User: The target is a DUF1902 domain-containing protein from Alphaproteobacteria, and the binder is an antibody Fv, numbered sequentially along each chain.
Target sequence (possibly one domain of the protein): MVSKPFKVHACWDDEARVWYVSESHVPGLSAEAETTEELLAKLRVIIPELVMMNSYLIDFEPGADLPIHLMAERLENLRCLS
Starting heavy-chain and light-chain sequences: VH: EVQLVQSGAEVKKPGASVKVSCKASGYTSDFDIFYWVRQAPGQGLEWIGEINQEYGKKNFNEKFKSRATLTVDTSTSTAYLELSSLRSEDTAVYYCARGSYAGYWGQGTLVTVSS VL: DIQMTQSPSSLSASVGDRVTITCKASQNIRNLLAWFQQKPGKAPKGLIYSASYLQSGVPSRFSGSGSGTDFTLTISSLQPEDFATYYCQQSSGNSRTFGQGTKVEIK

This is the structural model for those sequences.
Amino acid sequence: MVSKPFKVHACWDDEARVWYVSESHVPGLSAEAETTEELLAKLRVIIPELVMMNSYLIDFEPGADLPIHLMAERLENLRCLS
Amino acid sequence: EVQLVQSGAEVKKPGASVKVSCKASGYTSDFDIFYWVRQAPGQGLEWIGEINQEYGKKNFNEKFKSRATLTVDTSTSTAYLELSSLRSEDTAVYYCARGSYAGYWGQGTLVTVSS
Amino acid sequence: DIQMTQSPSSLSASVGDRVTITCKASQNIRNLLAWFQQKPGKAPKGLIYSASYLQSGVPSRFSGSGSGTDFTLTISSLQPEDFATYYCQQSSGNSRTFGQGTKVEIK
């Protein structure tokens, strides 16, 4: 059986030039990275660890996959040249 | 539970290199992060760098970037720190750590650099 | 570089006292702040991650608070085994920086 995805919302910080976790279903999750690919690589390590450490706070089925849904948001101003 | 066992103490001369190993056992992810910290006698903790095995990325404290090499042998779950061009100031206990928030630490490896 | 400044550098307190240690970052690190305890001759031990979350097995008398640049570690009722040096560490971006440490001595 597949559990519901753990939702992780990431935002771009233009000043620091990093993606950071702004919201998640995983209690205690904090992470930053320069790219979304790098952030996902960090989450692959962090999320299983936190789920195991906090299993009493997180509803998941032992032995099931740990699906995550990473949603990334970045505001970008584009210019239309004349 | 994760256990980290480091290689034994080393005595080196200035200009030499040292390679410290850190073997992980217990639960491990193929996508783990190892990082290295040192502590000179009577001093605080100083981050050296880290290696993310899955992504292949290494990050270093700029102080060490030109002299430090980080590797991981995934078949043995063993991380290595190699520090070259040793100076007396490199005398310290070298720690490896693992886990997303450094929850697991090795016992430390004393490296003494003296003439 | 992100600098981490701890206060105080050392303190003496009695068993049962409330102890507060602060850590200030030179720039916004959100909640990417951890606290470590180190006893003489031993490896550091993780206490707090993500500013306010206790590591497994850490007694509830330890708590962390703060976000952005100003962070606090609190020991609500100091115990004899809490004699140690405490370090904060930031992990924003791709670097890690420790504070200089706070030595807690029990009277």
Structures and binding changes here are all computed; nothing has been measured. What happens with heavy-chain K58→T/Y101→T and light-chain S92→Y?

Advisor: K58, in CDR-H2, has no steady contact. Y101, in CDR-H3, rests on the target's I46 and L50 and hydrogen-bonds to S30, including its backbone. S92, in CDR-L3, hydrogen-bonds to the target's E32. This candidate is predicted to bind much worse, so the parent sequence stays. The binder settles in a different pose: T101 touches nothing steadily, T58 grazes Y56, and Y92 leans on M53. Threonine is probably too small to replace tyrosine's ring.

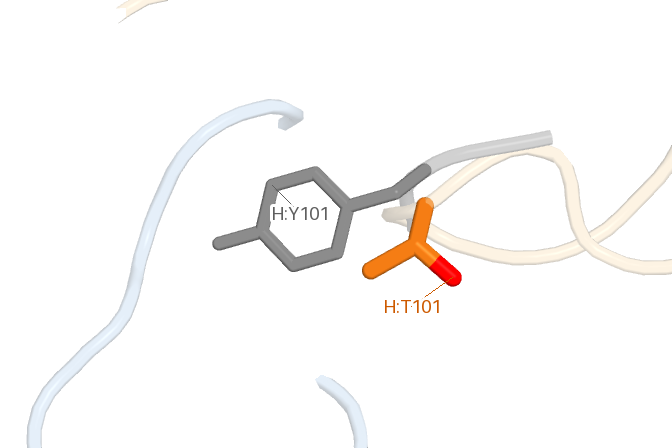
Heavy-chain Y101→T, with the old side chain gray and the new one orange; no target residue, which would be blue, is close enough to be drawn. These views use one predicted model apiece and draw its polar contacts as dashes; some don't hold up in repeat predictions, and the text doesn't count them.

User: Next, light-chain L32→D/Y53→P on the same parent sequence?

Advisor: L32, in CDR-L1, sits against the target's S30, A31 and E32, while Y53, in CDR-L2, covers P27 and G28. The pair is predicted to be strongly destabilizing, and the parent sequence is kept. The model reaches no reliable pose, so new contacts can't be read. One likely problem is D32's negative charge, placed near the target's E32.

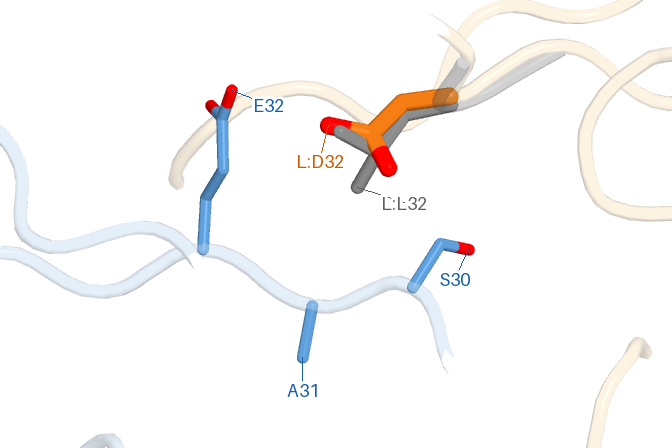
Light-chain L32→D, laid onto the earlier pose, with the target's S30, A31 and E32.

User: And heavy-chain Y55→R with light-chain R30→W/S50→V?

Advisor: Y55, in CDR-H2, has no steady contact. R30, in CDR-L1, forms salt bridges with the target's D13 and E32 and lies against Y20. S50, in CDR-L2, hydrogen-bonds to S30 and to the backbone of G28. The candidate is a far poorer predicted binder and is dropped. Its pose is again unreliable, but tryptophan has no positive charge for those acids and valine's side chain can't hydrogen-bond, which may both matter.

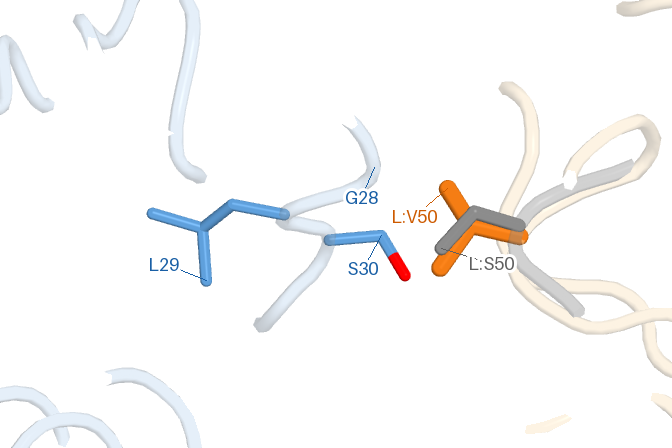
Light-chain S50→V, laid onto the earlier pose, with the target's G28, L29 and S30.

User: What about heavy-chain G99→A/Y101→H and light-chain N94→S?

Advisor: G99 only grazes the target's E49, Y101 has the contacts already described, and N94, in CDR-L3, hydrogen-bonds to K42. Together the replacements are predicted to be highly deleterious; the parent sequence remains. The pose shifts, leaving H101 just brushing G28, while A99 meets P27 and S94 meets Y56. Neighboring S100 loses its contact with I46 and its backbone hydrogen bond to E49. Histidine, smaller and more polar than tyrosine, may fill the site poorly.

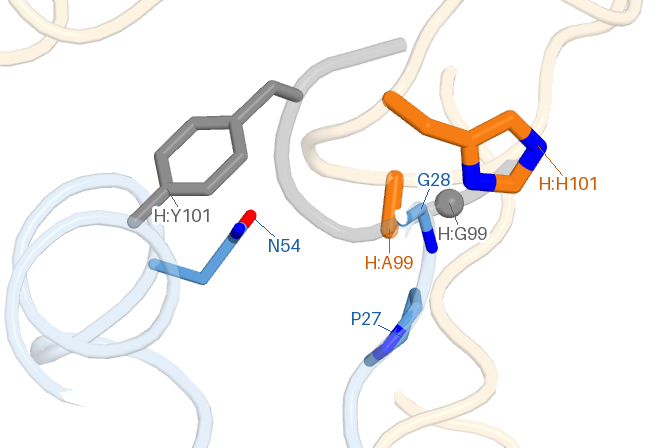
Heavy-chain G99→A/Y101→H, with the old binder laid onto the new pose and the target's P27, G28 and N54.

User: Try arginine in three places: heavy-chain E54→R/Y101→R and light-chain Y53→R.

Advisor: E54, in CDR-H2, makes no steady contact; Y101 and Y53 both do, as above. The complex is predicted to be greatly destabilized, so nothing carries forward. No dependable pose emerges. A plausible reason is that arginine puts charge where Y101 rested on nonpolar I46 and L50.

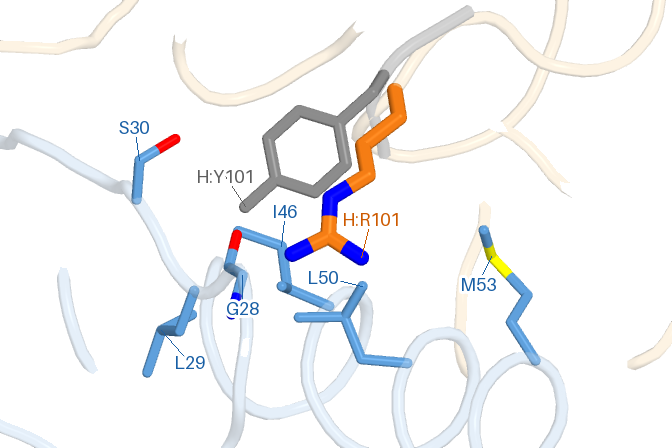
Heavy-chain Y101→R, laid onto the earlier pose, with the target's G28, L29, S30, I46, L50 and M53.

User: How does light-chain L32→R/Y49→N/Y53→D fare?

Advisor: Y49, a framework residue, lies on the target's G28, L50 and M53 and hydrogen-bonds to N54. L32 and Y53 cover the neighboring stretch from P27 to E32. This candidate is predicted to bind far worse, and the parent sequence is unchanged. The new contacts are too uncertain to describe, though asparagine lacks the ring that Y49 lays over L50 and M53.

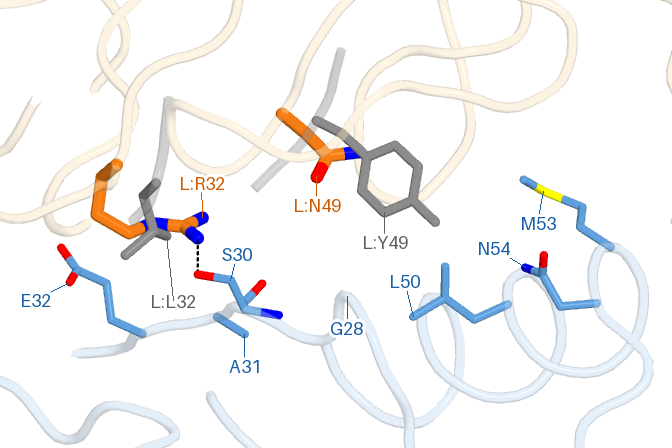
Light-chain L32→R/Y49→N, with the target's G28, S30, A31, E32, L50, M53 and N54.

User: Smaller changes now: heavy-chain S100→T and light-chain S92→G?

Advisor: S100, in CDR-H3, touches the target's I46 and hydrogen-bonds to E49 through both side chain and backbone. S92 hydrogen-bonds to E32. Small or not, the replacements are predicted to be very harmful, and they are discarded. Without a trustworthy pose the cause stays open; glycine, having no side chain, can't repeat S92's bond.

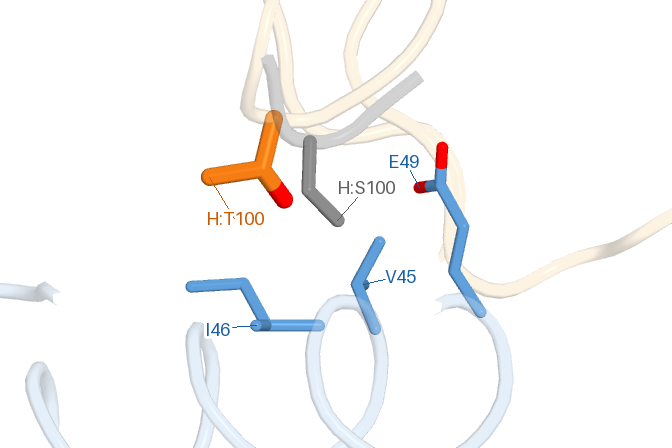
Heavy-chain S100→T, laid onto the earlier pose, with the target's V45, I46 and E49.

User: And light-chain R30→I/S92→T?

Advisor: Here R30's salt bridges to the target's D13 and E32 are at stake, along with S92's hydrogen bond to E32. The prediction is a much poorer binder; the parent sequence stands. The pose can't be trusted, but isoleucine carries no charge to pair with D13 or E32, a likely part of the loss.

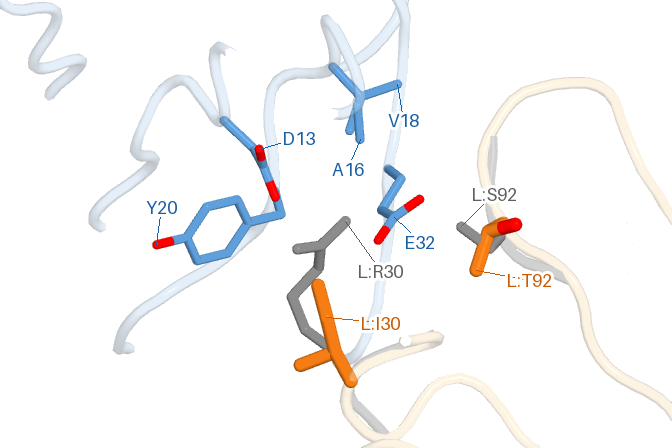
Light-chain R30→I/S92→T, laid onto the earlier pose, with the target's D13, A16, V18, Y20 and E32.

User: Heavy-chain S100→R/Y101→N?

Advisor: These neighbors engage the target's E49, I46, L50 and S30. Replacing both is predicted to be severely destabilizing, and the parent sequence is retained. The model gives no firm new contacts. Asparagine is polar and has no ring, so it probably covers I46 and L50 poorly.

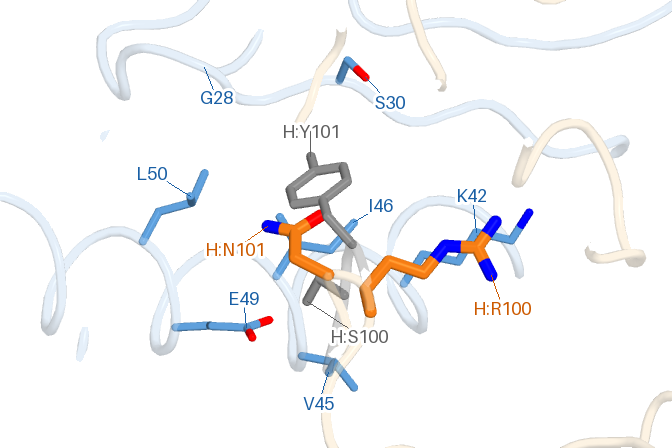
Heavy-chain S100→R/Y101→N, with the target's G28, S30, K42, V45, I46, E49 and L50.

User: Then heavy-chain D32→Y with light-chain L32→I/G93→L?

Advisor: Heavy-chain D32, in CDR-H1, merely grazes the target's V45. Light-chain L32 covers S30, A31 and E32, and G93, in CDR-L3, makes backbone hydrogen bonds to E32 and K42. This candidate is predicted to bind better and becomes the new parent sequence. Y32 now rests on V45, I32 keeps all of L32's contacts, and L93 lies against E32 while keeping its backbone bond to K42. Some hydrogen bonds are lost, including N94's to K42. The larger side chains at heavy-chain 32 and light-chain 93 may help by adding contact, but their shares can't be separated.

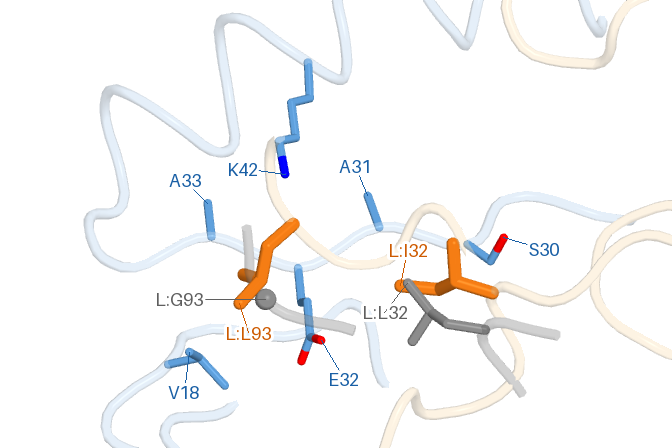
Light-chain L32→I/G93→L, with the target's V18, S30, A31, E32, A33 and K42.

User: From that parent sequence, light-chain L93→K/N94→G?

Advisor: L93 has the contacts just described, and N94 now hydrogen-bonds to the target's E38. The pair is predicted to be strongly deleterious, so L93 and N94 stay. K93 does gain a salt bridge with E32, but G94 only skims K42, and heavy-chain Y32 loses V45. Glycine has no side chain to replace N94's bond, which may outweigh the new charge pairing.

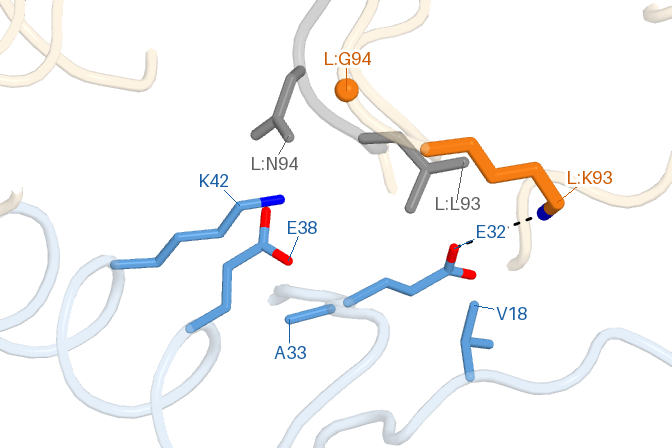
Light-chain L93→K/N94→G, with the target's V18, E32, A33, E38 and K42.

User: Heavy-chain I33→W with light-chain I32→L/S92→G?

Advisor: I33, in CDR-H1, rests on the target's V45. Light-chain I32 covers S30, A31 and E32; S92 touches and hydrogen-bonds to E32, with a backbone bond to K42. The candidate is predicted to bind worse, though less drastically than many, and isn't adopted. In a different pose, W33 reaches H25 and P27 and hydrogen-bonds to the backbone of S24 and H25, L32 moves to E49, L50 and M53, and G92 grazes M53 and N54. Tryptophan's bulk may not suit I33's place.

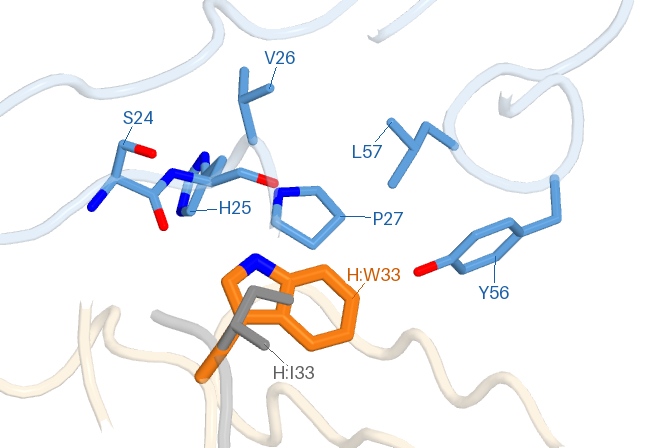
Heavy-chain I33→W, with the old binder laid onto the new pose and the target's S24, H25, V26, P27, Y56 and L57.

User: What does heavy-chain Y55→D/S100→P do?

Advisor: In this parent sequence Y55 lies against the target's R44, and S100 hydrogen-bonds to E49 through side chain and backbone. The pair is predicted to be beneficial, and both replacements carry forward. D55 has no steady contact, while P100 sits against E49, L50 and M53. In CDR-H1, F31 gains M53, and Y32 gains P48 and a backbone hydrogen bond to E49. Proline's nonpolar ring plausibly suits L50 and M53, though Y55→D came with it.

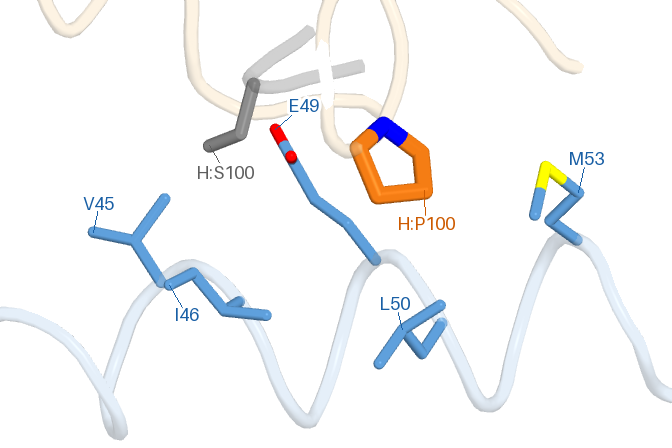
Heavy-chain S100→P, with the target's V45, I46, E49, L50 and M53.

User: Now heavy-chain Y101→R and light-chain I32→L/S92→T?

Advisor: Y101 still holds the target's S30, I46 and L50; I32 and S92 still serve the strand around E32. The prediction is a much less stable complex, and the parent sequence is kept. There is no reliable pose to inspect. As before, arginine's charge is a poor match for I46 and L50, a probable contributor.

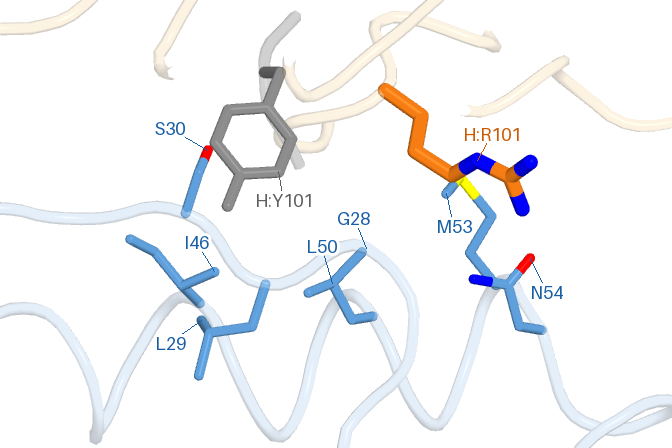
Heavy-chain Y101→R, laid onto the earlier pose, with the target's G28, L29, S30, I46, L50, M53 and N54.

User: Heavy-chain P100→D with light-chain I32→L?

Advisor: P100 rests on the target's E49, L50 and M53, and I32 on S30, A31 and E32. This is predicted to be a far poorer binder and goes no further. D100 touches I46 and makes a backbone hydrogen bond to E49; L32 keeps S30 and E32 but loses A31. Heavy-chain Y32 and I33 lose their backbone bonds to E49. Aspartate's negative charge near E49 is a likely penalty.

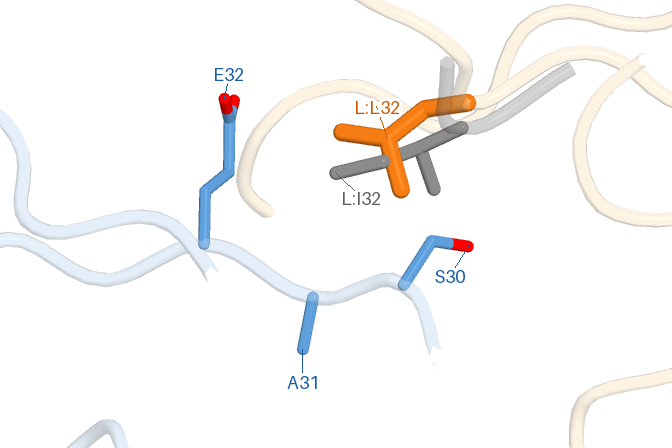
Light-chain I32→L, with the target's S30, A31 and E32.

User: Heavy-chain P100→S and light-chain S92→P?

Advisor: This returns serine to heavy-chain 100 and removes S92, which is bonded to the target's E32. Predicted binding falls sharply, and P100 and S92 remain. The pose shifts: S100 bonds to S22 and E23 instead, P92 just skims G28, and heavy-chain Y32 loses P48 and E49. Proline's side chain can't hydrogen-bond as S92's does, which may contribute.

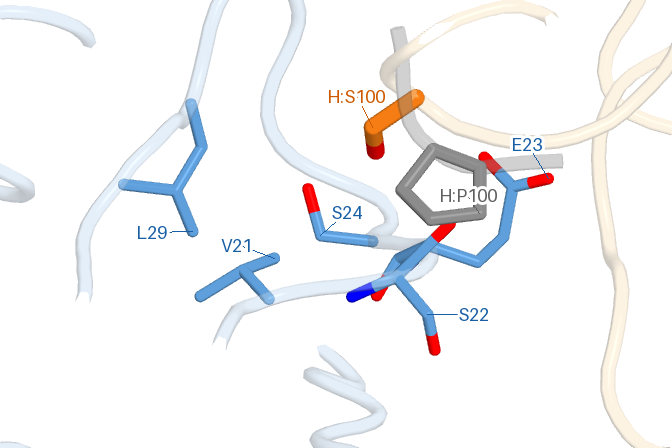
Heavy-chain P100→S, with the old binder laid onto the new pose and the target's V21, S22, E23, S24 and L29.

User: Heavy-chain Y32→P/Y104→F?

Advisor: Y32 touches the target's V45, P48 and E49, with a backbone hydrogen bond to E49; Y104, in CDR-H3, sits on M53. The replacements are predicted to be neutral, so the parent sequence isn't changed. P32 keeps V45 and E49 but loses P48 and the backbone bond, while F104 still covers M53. Retained nonpolar contact may explain the tolerance.

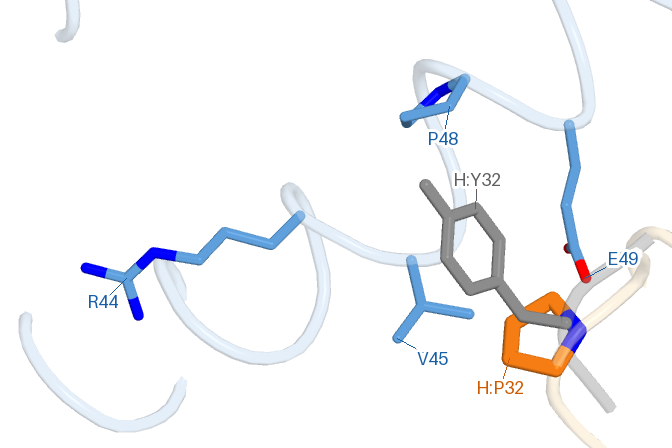
Heavy-chain Y32→P, with the target's R44, V45, P48 and E49.

User: And heavy-chain D30→T/F31→W with light-chain Y53→F?

Advisor: D30 and F31, in CDR-H1, meet the target's M52, with F31 also on E49 and M53; Y53 covers P27 and G28. The candidate is predicted to be about as good as the parent sequence, which stays. T30 only brushes M52 and W31 keeps just E49, but F53 holds both of Y53's contacts, so that hydroxyl is probably dispensable.

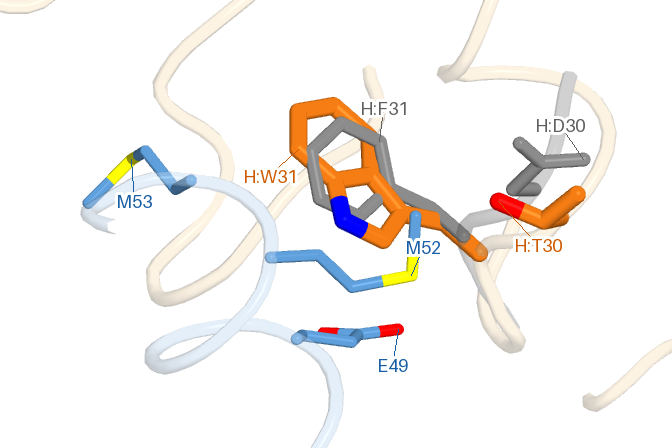
Heavy-chain D30→T/F31→W, with the target's E49, M52 and M53.

User: Which sequence is the overall best?

Advisor: It is the one carrying heavy-chain D32→Y/Y55→D/S100→P and light-chain L32→I/G93→L, predicted to bind far better than the start.
Final heavy-chain and light-chain sequences: VH: EVQLVQSGAEVKKPGASVKVSCKASGYTSDFYIFYWVRQAPGQGLEWIGEINQEDGKKNFNEKFKSRATLTVDTSTSTAYLELSSLRSEDTAVYYCARGPYAGYWGQGTLVTVSS VL: DIQMTQSPSSLSASVGDRVTITCKASQNIRNILAWFQQKPGKAPKGLIYSASYLQSGVPSRFSGSGSGTDFTLTISSLQPEDFATYYCQQSSLNSRTFGQGTKVEIK

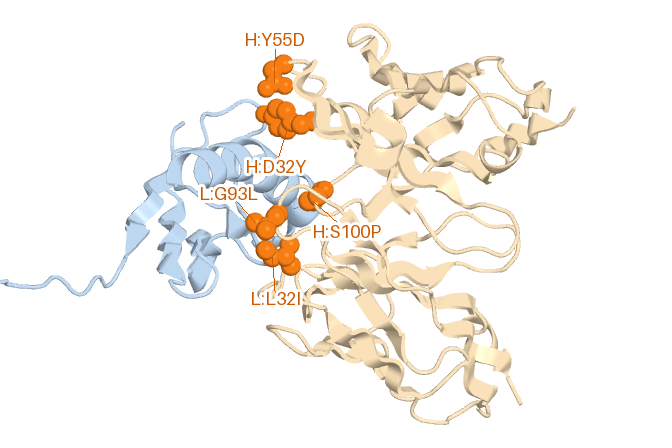
The whole final complex, target pale blue and binder pale orange, with side chains that differ from the start as orange spheres.

User: So what does this target want from a binder?

Advisor: The predictions favor keeping heavy-chain Y101, an aromatic residue that also hydrogen-bonds, over the target's S30, I46 and L50. Threonine, histidine, asparagine and arginine there all appear in much worse candidates. At heavy-chain 100, compact, nonpolar proline is favored beside L50 and M53; avoid aspartate near E49.

On the light chain, keep R30's positive charge for D13 and E32, and small, polar S50 and S92 for hydrogen bonds. Even threonine at 92 appears only in much worse candidates. Position 32 favors a nonpolar side chain, with isoleucine in the best design, and avoids charge. Leucine suits 93, and the rings of Y49 and Y53 cover G28 and its surroundings.

Heavy-chain 30, 31, 32 and 104 look more forgiving. Every candidate combined replacements, so each of these single-position lessons remains an inference.